Q: A glutamate stands on a helix of this target, beside a patch of small nonpolar side chains. The protein is a PD(D/E)XK endonuclease domain-containing protein from Thermoactinomyces, with this sequence: MAQKTYGFQAQLKVGELGEETLDAFFAEKGYEIKNVTMKEQRRGIDRIFVKDGKEVNVEYKTDALTARTGNVFIETVSSNKSGAPGWAVKTQADYVVYYVPGYKQALLLKPEYLRSKIPYWLFEYRQRPVRNKGYMTFGIPVPWEVLKKDCQVLNIDVSVDEVDSVNEEAAVGEN

The starting binder is a nanobody: EVQLVESGGGVVQPGGSLRLSCVASRIIVSEKSMAWYRQTPGNQRDWLATITSSGRRLYADSVKGRFTVSRDNAKNTVYLQMNSLRPEDTALYYCRDQPNGYWGQGTLVTVSS

Predicted complex (target, then binder):
Amino acid sequence: MAQKTYGFQAQLKVGELGEETLDAFFAEKGYEIKNVTMKEQRRGIDRIFVKDGKEVNVEYKTDALTARTGNVFIETVSSNKSGAPGWAVKTQADYVVYYVPGYKQALLLKPEYLRSKIPYWLFEYRQRPVRNKGYMTFGIPVPWEVLKKDCQVLNIDVSVDEVDSVNEEAAVGEN
Amino acid sequence: EVQLVESGGGVVQPGGSLRLSCVASRIIVSEKSMAWYRQTPGNQRDWLATITSSGRRLYADSVKGRFTVSRDNAKNTVYLQMNSLRPEDTALYYCRDQPNGYWGQGTLVTVSS
Repeated sequence: MAQKTYGFQAQLKVGELGEETLDAFFAEKGYEIKNVTMKEQRRGIDRIFVKDGKEVNVEYKTDALTARTGNVFIETVSSNKSGAPGWAVKTQADYVVYYVPGYKQALLLKPEYLRSKIPYWLFEYRQRPVRNKGYMTFGIPVPWEVLKKDCQVLNIDVSVDEVDSVNEEAAVGEN
Repeated sequence: EVQLVESGGGVVQPGGSLRLSCVASRIIVSEKSMAWYRQTPGNQRDWLATITSSGRRLYADSVKGRFTVSRDNAKNTVYLQMNSLRPEDTALYYCRDQPNGYWGQGTLVTVSS
């Protein structure tokens, strides 16, 4: 566990920053975020959004590499050792929000669309392994431009300003 | 239980400034994404700004450049500095522990000549 610090922590930070950005985006669109229970987490649900009394279950994915590769990684196998299915197969969310920070865009991916396309994509594109410690993950690199034709695209236009809050406290703390 | 107490609301002229405070108990604001919302009668609450646990500050387009979110970790308090206030900024302002859904009681801001 101690040997995973540098690469693992960088990947965790990318995911965390992506989730923060998406949360703000949907909040600006009028969605309230409801707490996710352990049951929902096991179904692959990261967020439950509420707007006008309607609930929408969402799984978040942030991929910092898509802007360089041009491809969305459609994960079909989470672990070849356990046989666990990838998120694209197992998700029970209403949408997967696939966020690409370099594009400032996200795709809304429906699970039924993914499952209908995966057999075709396995034929059309090559499935690629990703090596982890002790197991491999597999996914299909599907071109971003292909998915844009079939899926709703969100422009993630949230304004971000990072300032040291301690310095800000000192400047504002007069009263 | 978690409590969020907003204060600092009041009456101010257009172009004026106001600083809102949100004092939290039973949570640590530096470990949370803390957000500001506002609400006018008959409308849903509008998100304005978030300060995240990582220290990022995010703003709705309607307030970018005019409002600044910040925090004081020693006082477990989140702030909203509002500058260049307009009559349409008149609202009840809420603090929220996001995404966990805790709300404060609100503080009223009135911008009128």

How do they meet?

A: All structures and binding changes here are computed predictions, with no measurement to confirm them. Numbering is sequential along each chain and follows no antibody scheme. That glutamate, the target's E20, meets T52, S54 and R56 of the binder's CDR2 loop. The binder's framework residue W47 rests on target A24, A27 and E28, while CDR3 reaches target I33 and N35. Each step edits the incumbent, the best design so far, and is compared with it.

Q: What does R56W+R96G do?

A: Binder R56 forms a salt bridge with target E20, hydrogen-bonds to T21 and the L17 backbone, and lies against L17 and V160. Binder R96 hydrogen-bonds to the target's I33 backbone. The pair is predicted to be strongly deleterious. No reliable pose emerges; losing two positive charges near an acidic surface may hurt, but neither edit is isolated.

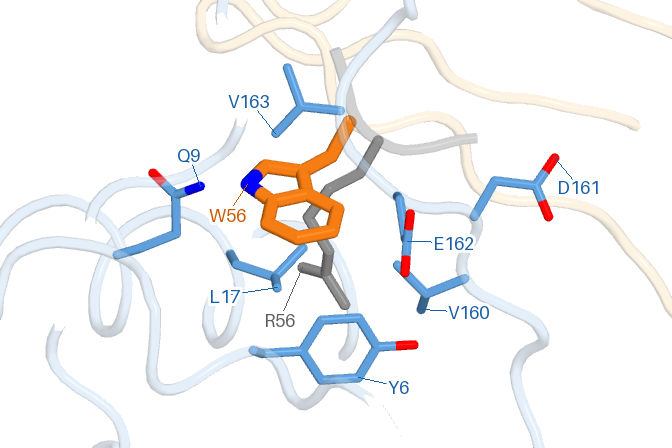
R56W, with the old side chain gray, the new one orange, and target residues including L17, V160 and D161 blue. Dashes in these pictures mark polar contacts in a single prediction; the discussion ignores those that don't recur across predictions.

Q: And Y59N?

A: In CDR2, Y59 shares a backbone hydrogen bond with target S159. The variant is predicted to bind worse, and its placement is uncertain. Asparagine could make the same backbone bond, so that contact does not explain the result.

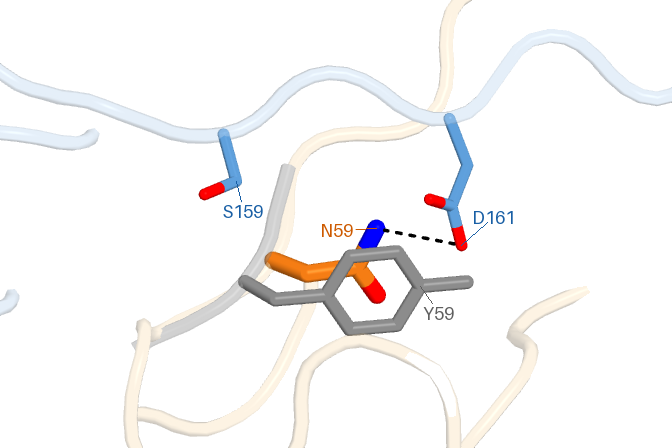
Y59N beside target S159 and D161.

Q: What about T52K+L58I?

A: Both sit in CDR2: T52 hydrogen-bonds to target E20, and L58 rests on target A24, V158 and V160. Binding is predicted to be far worse, with no dependable pose. Lysine may be too long for the threonine's space, though this step alone cannot separate the edits.

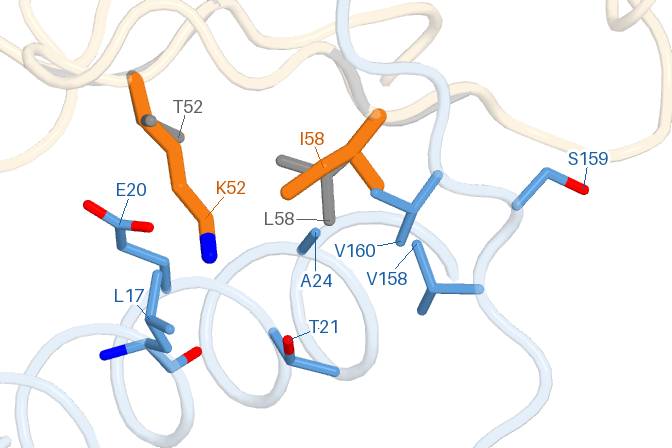
T52K+L58I laid onto the earlier pose, near target E20, A24 and V160.

Q: How does L58I fare alone?

A: It replaces the same leucine on that nonpolar patch. This variant is predicted to bind far better and becomes the incumbent. I58 touches target A24 and V160, while binder Q44 and R96 gain hydrogen bonds and Y59 loses its backbone bond. The different branching may seat the loop better. The result also implicates T52K in the previous step.

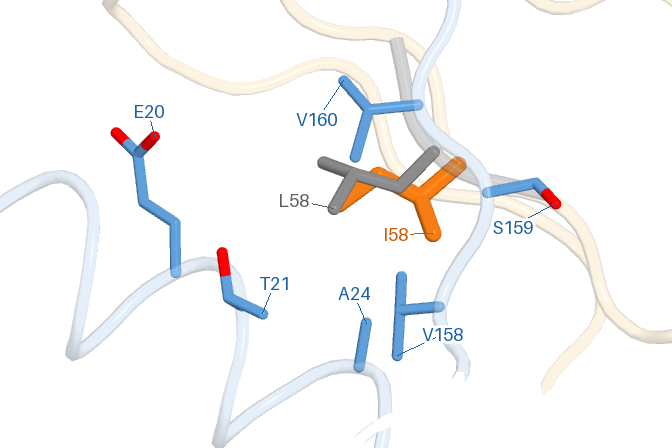
L58I among target T21, A24, V158 and V160.

Q: What happens with N100Y?

A: N100, in CDR3, touches target N35 and V36 and hydrogen-bonds to the V36 backbone. The edit is predicted to be highly deleterious. The complex cannot be modelled confidently; perhaps the ring is too bulky to replace a short polar contact.

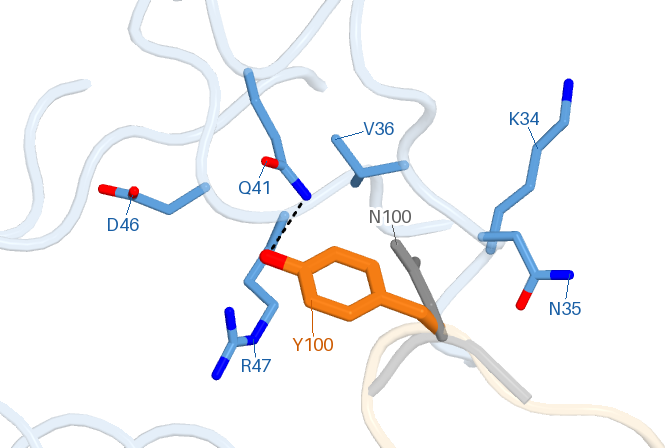
N100Y near target K34, N35 and V36.

Q: And G55D+I58F?

A: In CDR2, G55 only grazes target E162, V163 and D164, and I58 lies on target A24 and V160. Together the edits are predicted to be beneficial, and both are carried forward. The pose shifts: F58 spreads across target E20, T21, A24, V158, S159 and V160, and binder S54 and R56 gain polar contacts with target E16. D55 hardly reaches the target, so fuller coverage by the ring is a plausible reason, though not isolated here.

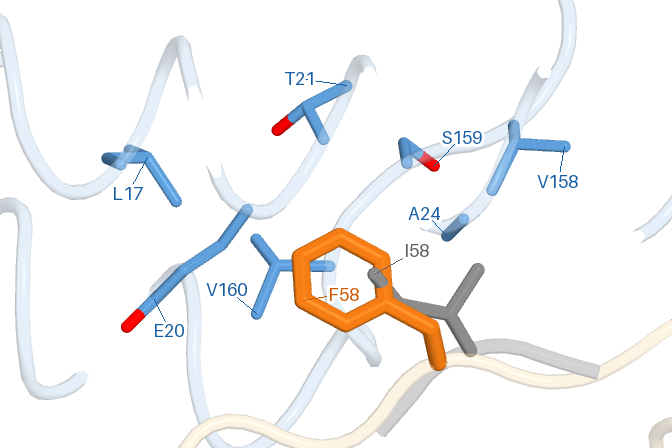
I58F with target E20, T21, A24 and V158 to V160.

Q: What does P99Y do?

A: This CDR3 proline only brushes target I33, K34 and N35. With tyrosine the design is predicted to bind better, making it the incumbent. Y99 lies against target D23 and I33, hydrogen-bonds to D23, and pairs backbones with N35. Its reach probably helps, as may the backbone NH that proline lacks.

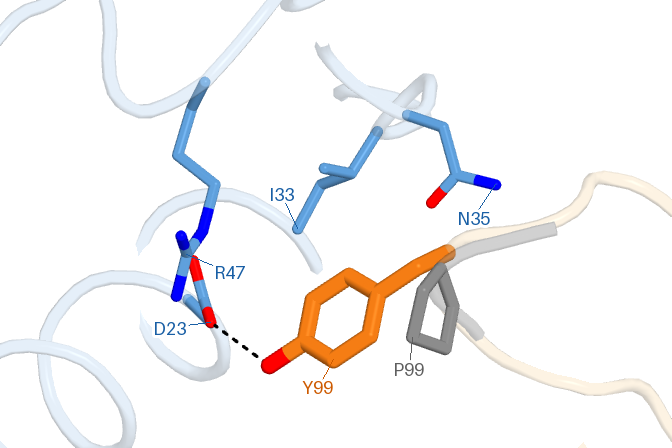
P99Y beside target D23, I33, N35 and R47.

Q: What about F58Y?

A: Binder F58 covers the patch around target A24 and V160. Adding a hydroxyl is predicted to be strongly deleterious and leaves no trustworthy pose. The patch may offer that group neither room nor a hydrogen-bond partner.

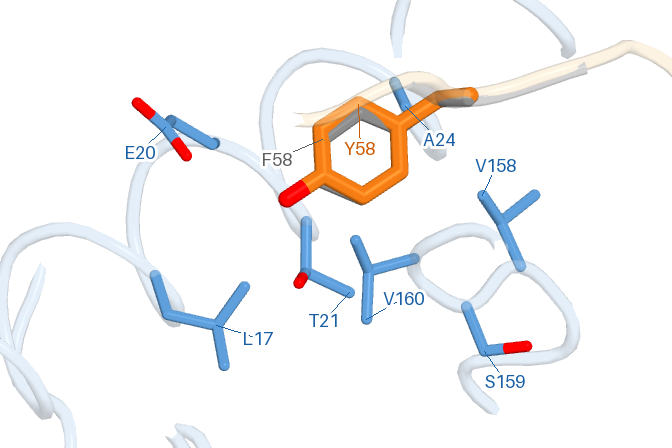
F58Y laid onto the earlier pose, near target T21, A24 and V160.

Q: And R56G?

A: Binder R56 now rests on target L17 and V160 and forms a salt bridge with E20. The glycine variant is predicted to bind far worse. Its placement is unresolved, but removing the side chain presumably costs both packing and charge pairing.

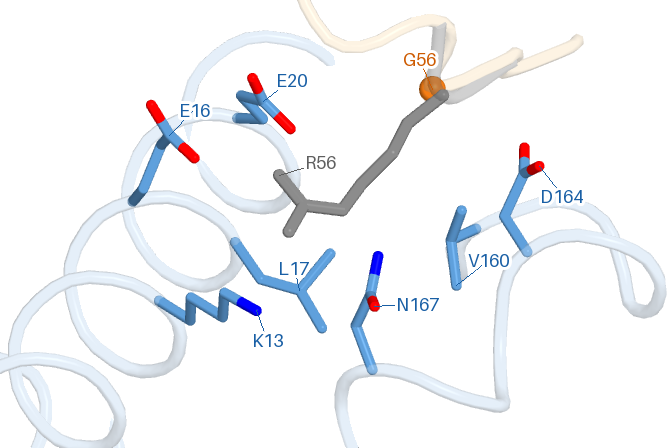
R56G laid onto the earlier pose, with target L17, E20 and V160.

Q: What if D55G restores the original glycine?

A: Binder D55 has no consistent target contact. The reversal is predicted to be neutral, so the incumbent keeps aspartate. G55 just skims target D164, and binder S54 gains a hydrogen bond to target E20. This suggests that I58F supplied the benefit of the earlier pair.

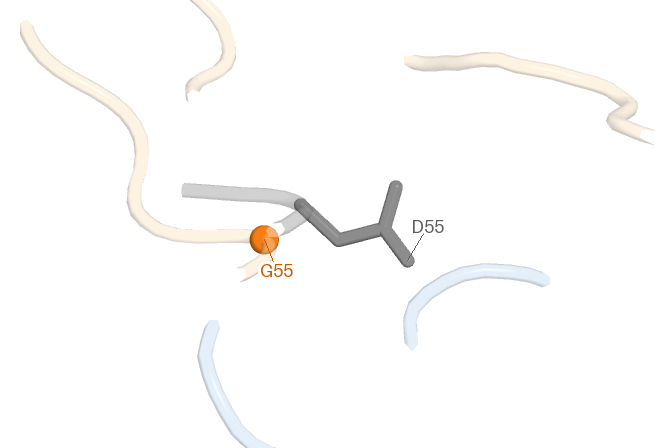
D55G, with no target residue close enough to draw.

Q: How does R56M fare?

A: The arginine's target partners are again L17, V160 and E20. Methionine is predicted to be highly deleterious. It still touches target L17 and reaches E162, but makes no salt bridge. Since a long nonpolar chain does not substitute, arginine's charged end probably matters, which also fits the glycine and tryptophan variants.

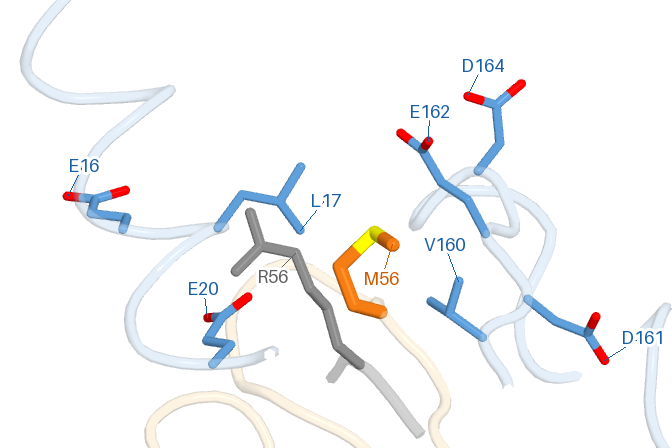
R56M near target L17, E20, V160 and E162.

Q: What about E31I?

A: E31, in CDR1, makes no lasting contact with the target. The edit is predicted to be neutral and is not kept. Isoleucine makes none either, so the position likely lies outside the interface.

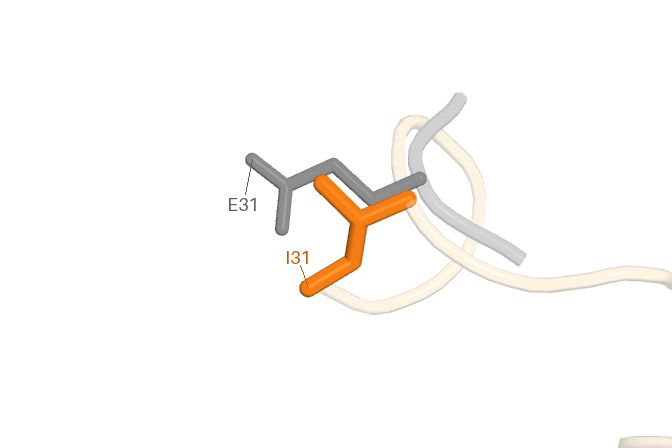
E31I, with no target residue near enough to show.

Q: And S54Y?

A: Binder S54 lightly touches target E16 and E20. This step is predicted to be neutral too, and serine stays. Y54 contacts target K13, E16, L17, E20 and V166, with a hydrogen bond to E16. Meanwhile binder R56, F58 and Y59 lose packing along target S159 to D161, so gains and losses may cancel.

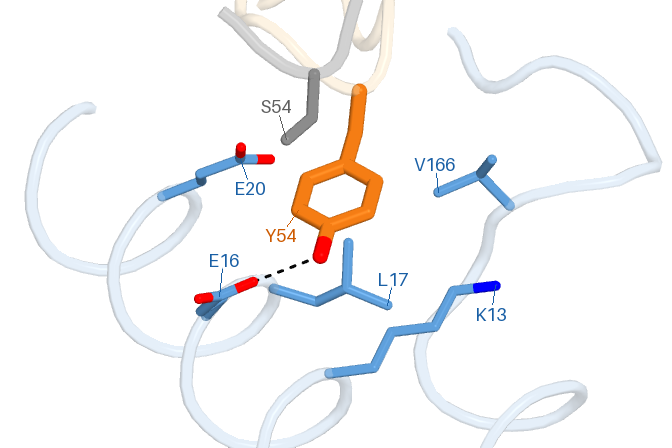
S54Y among target K13, E16, L17, E20 and V166.

Q: What does T52S+Y99K do?

A: Binder T52 hydrogen-bonds to target E20, and Y99 engages target D23, I33 and N35. The combination is predicted to bind about as well, leaving the incumbent unchanged. S52 preserves the E20 bond, suggesting that a small hydroxyl side chain suits this position. K99 retains only I33 of those partners and sits near the target's positive R47, while binder S54 and R96 gain hydrogen bonds that may compensate. The separate effects of the edits are unknown.

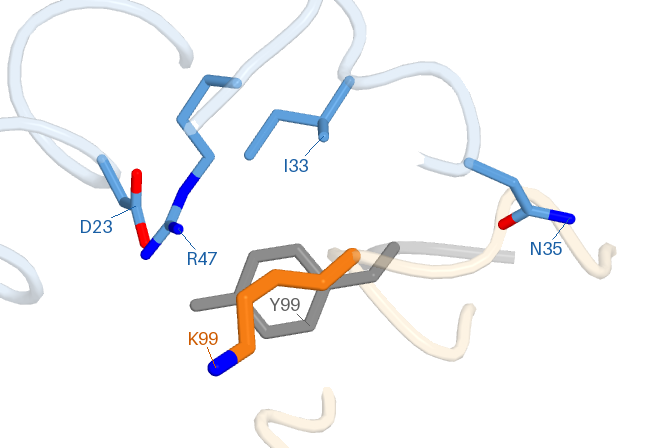
Y99K beside target D23, I33, N35 and R47.

Q: What happens with F58N?

A: The binder's ring spans target A24, V158, V160 and their neighbours. Asparagine there is predicted to bind far worse, without a credible pose. A small polar group probably covers this patch poorly.

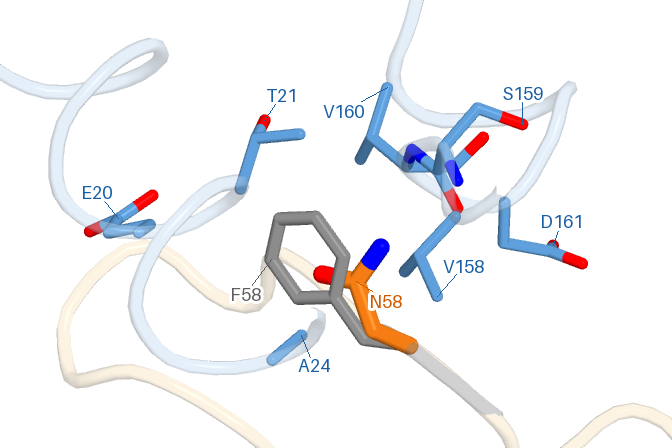
F58N laid onto the earlier pose, near target A24, V158 and V160.

Q: And Q98E?

A: Q98, in CDR3, leans on target I33. The edit is predicted to be strongly deleterious, and no reliable contacts can be read. Because the shape hardly changes, the new negative charge is the likely cause, perhaps through repulsion from target D23.

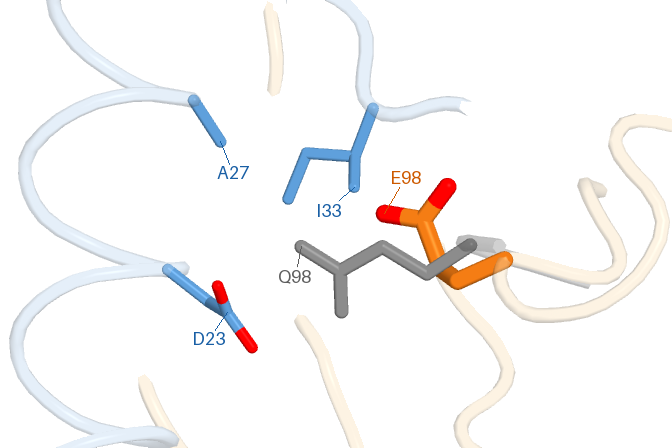
Q98E laid onto the earlier pose, with target D23, A27 and I33.

Q: What about S54P?

A: Binder S54 makes only glancing contact with target E16 and E20. The proline variant is predicted to bind far worse and has no clear placement. As the much larger tyrosine is tolerated, proline's constrained backbone may be distorting CDR2.

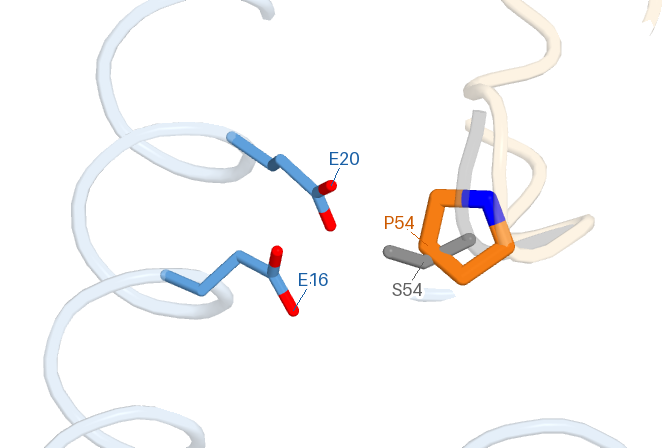
S54P laid onto the earlier pose, beside target E16 and E20.

Q: How does Y99D fare?

A: Binder Y99 hydrogen-bonds to target D23 and the N35 backbone and rests on I33. Aspartate is predicted to be highly deleterious, with no dependable pose. Losing the ring seems insufficient as an explanation, since lysine is tolerated alongside T52S. Repulsion from target D23 fits better.

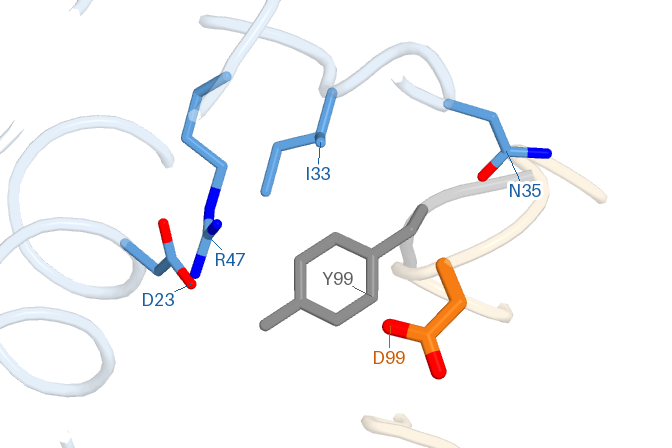
Y99D near target D23, I33, N35 and R47.

Q: Which design is best overall?

A: The incumbent, with G55D+L58F+P99Y relative to the start, is predicted to bind far better than the starting nanobody, and its interface is modelled confidently. Its sequence is: EVQLVESGGGVVQPGGSLRLSCVASRIIVSEKSMAWYRQTPGNQRDWLATITSSDRRFYADSVKGRFTVSRDNAKNTVYLQMNSLRPEDTALYYCRDQYNGYWGQGTLVTVSS

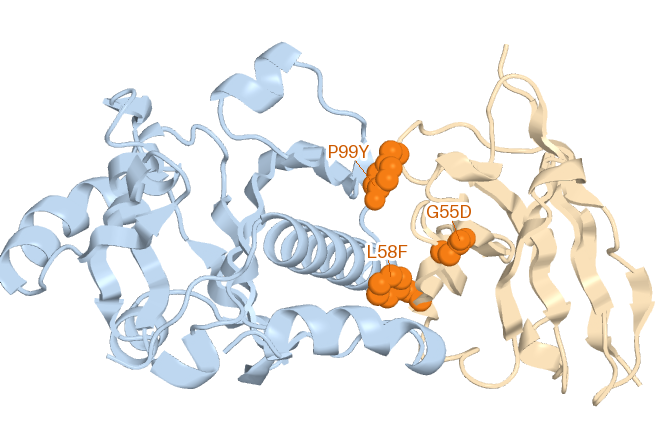
The final complex, with the target pale blue, the binder pale orange, and side chains that differ from the start as orange spheres.

Q: What does this target want from a binder?

A: The predictions favor a CDR2 that holds target E20 with a small hydroxyl side chain at 52 and arginine at 56. At binder position 58 they favor a nonpolar side chain over target A24, V158 and V160, with phenylalanine the best of those tried. In CDR3 they favor tyrosine over proline at 99, reaching target D23, I33 and N35, with Q98 and N100 retained. Binder W47 also packs in the modelled interface, though no edit tests it, while positions 31 and 55 appear tolerant.

On the binder, the predictions argue against polar groups at 58, acidic residues at 98 or 99, proline at 54, asparagine at 59, tyrosine at 100, replacing R56, and probably lysine at 52.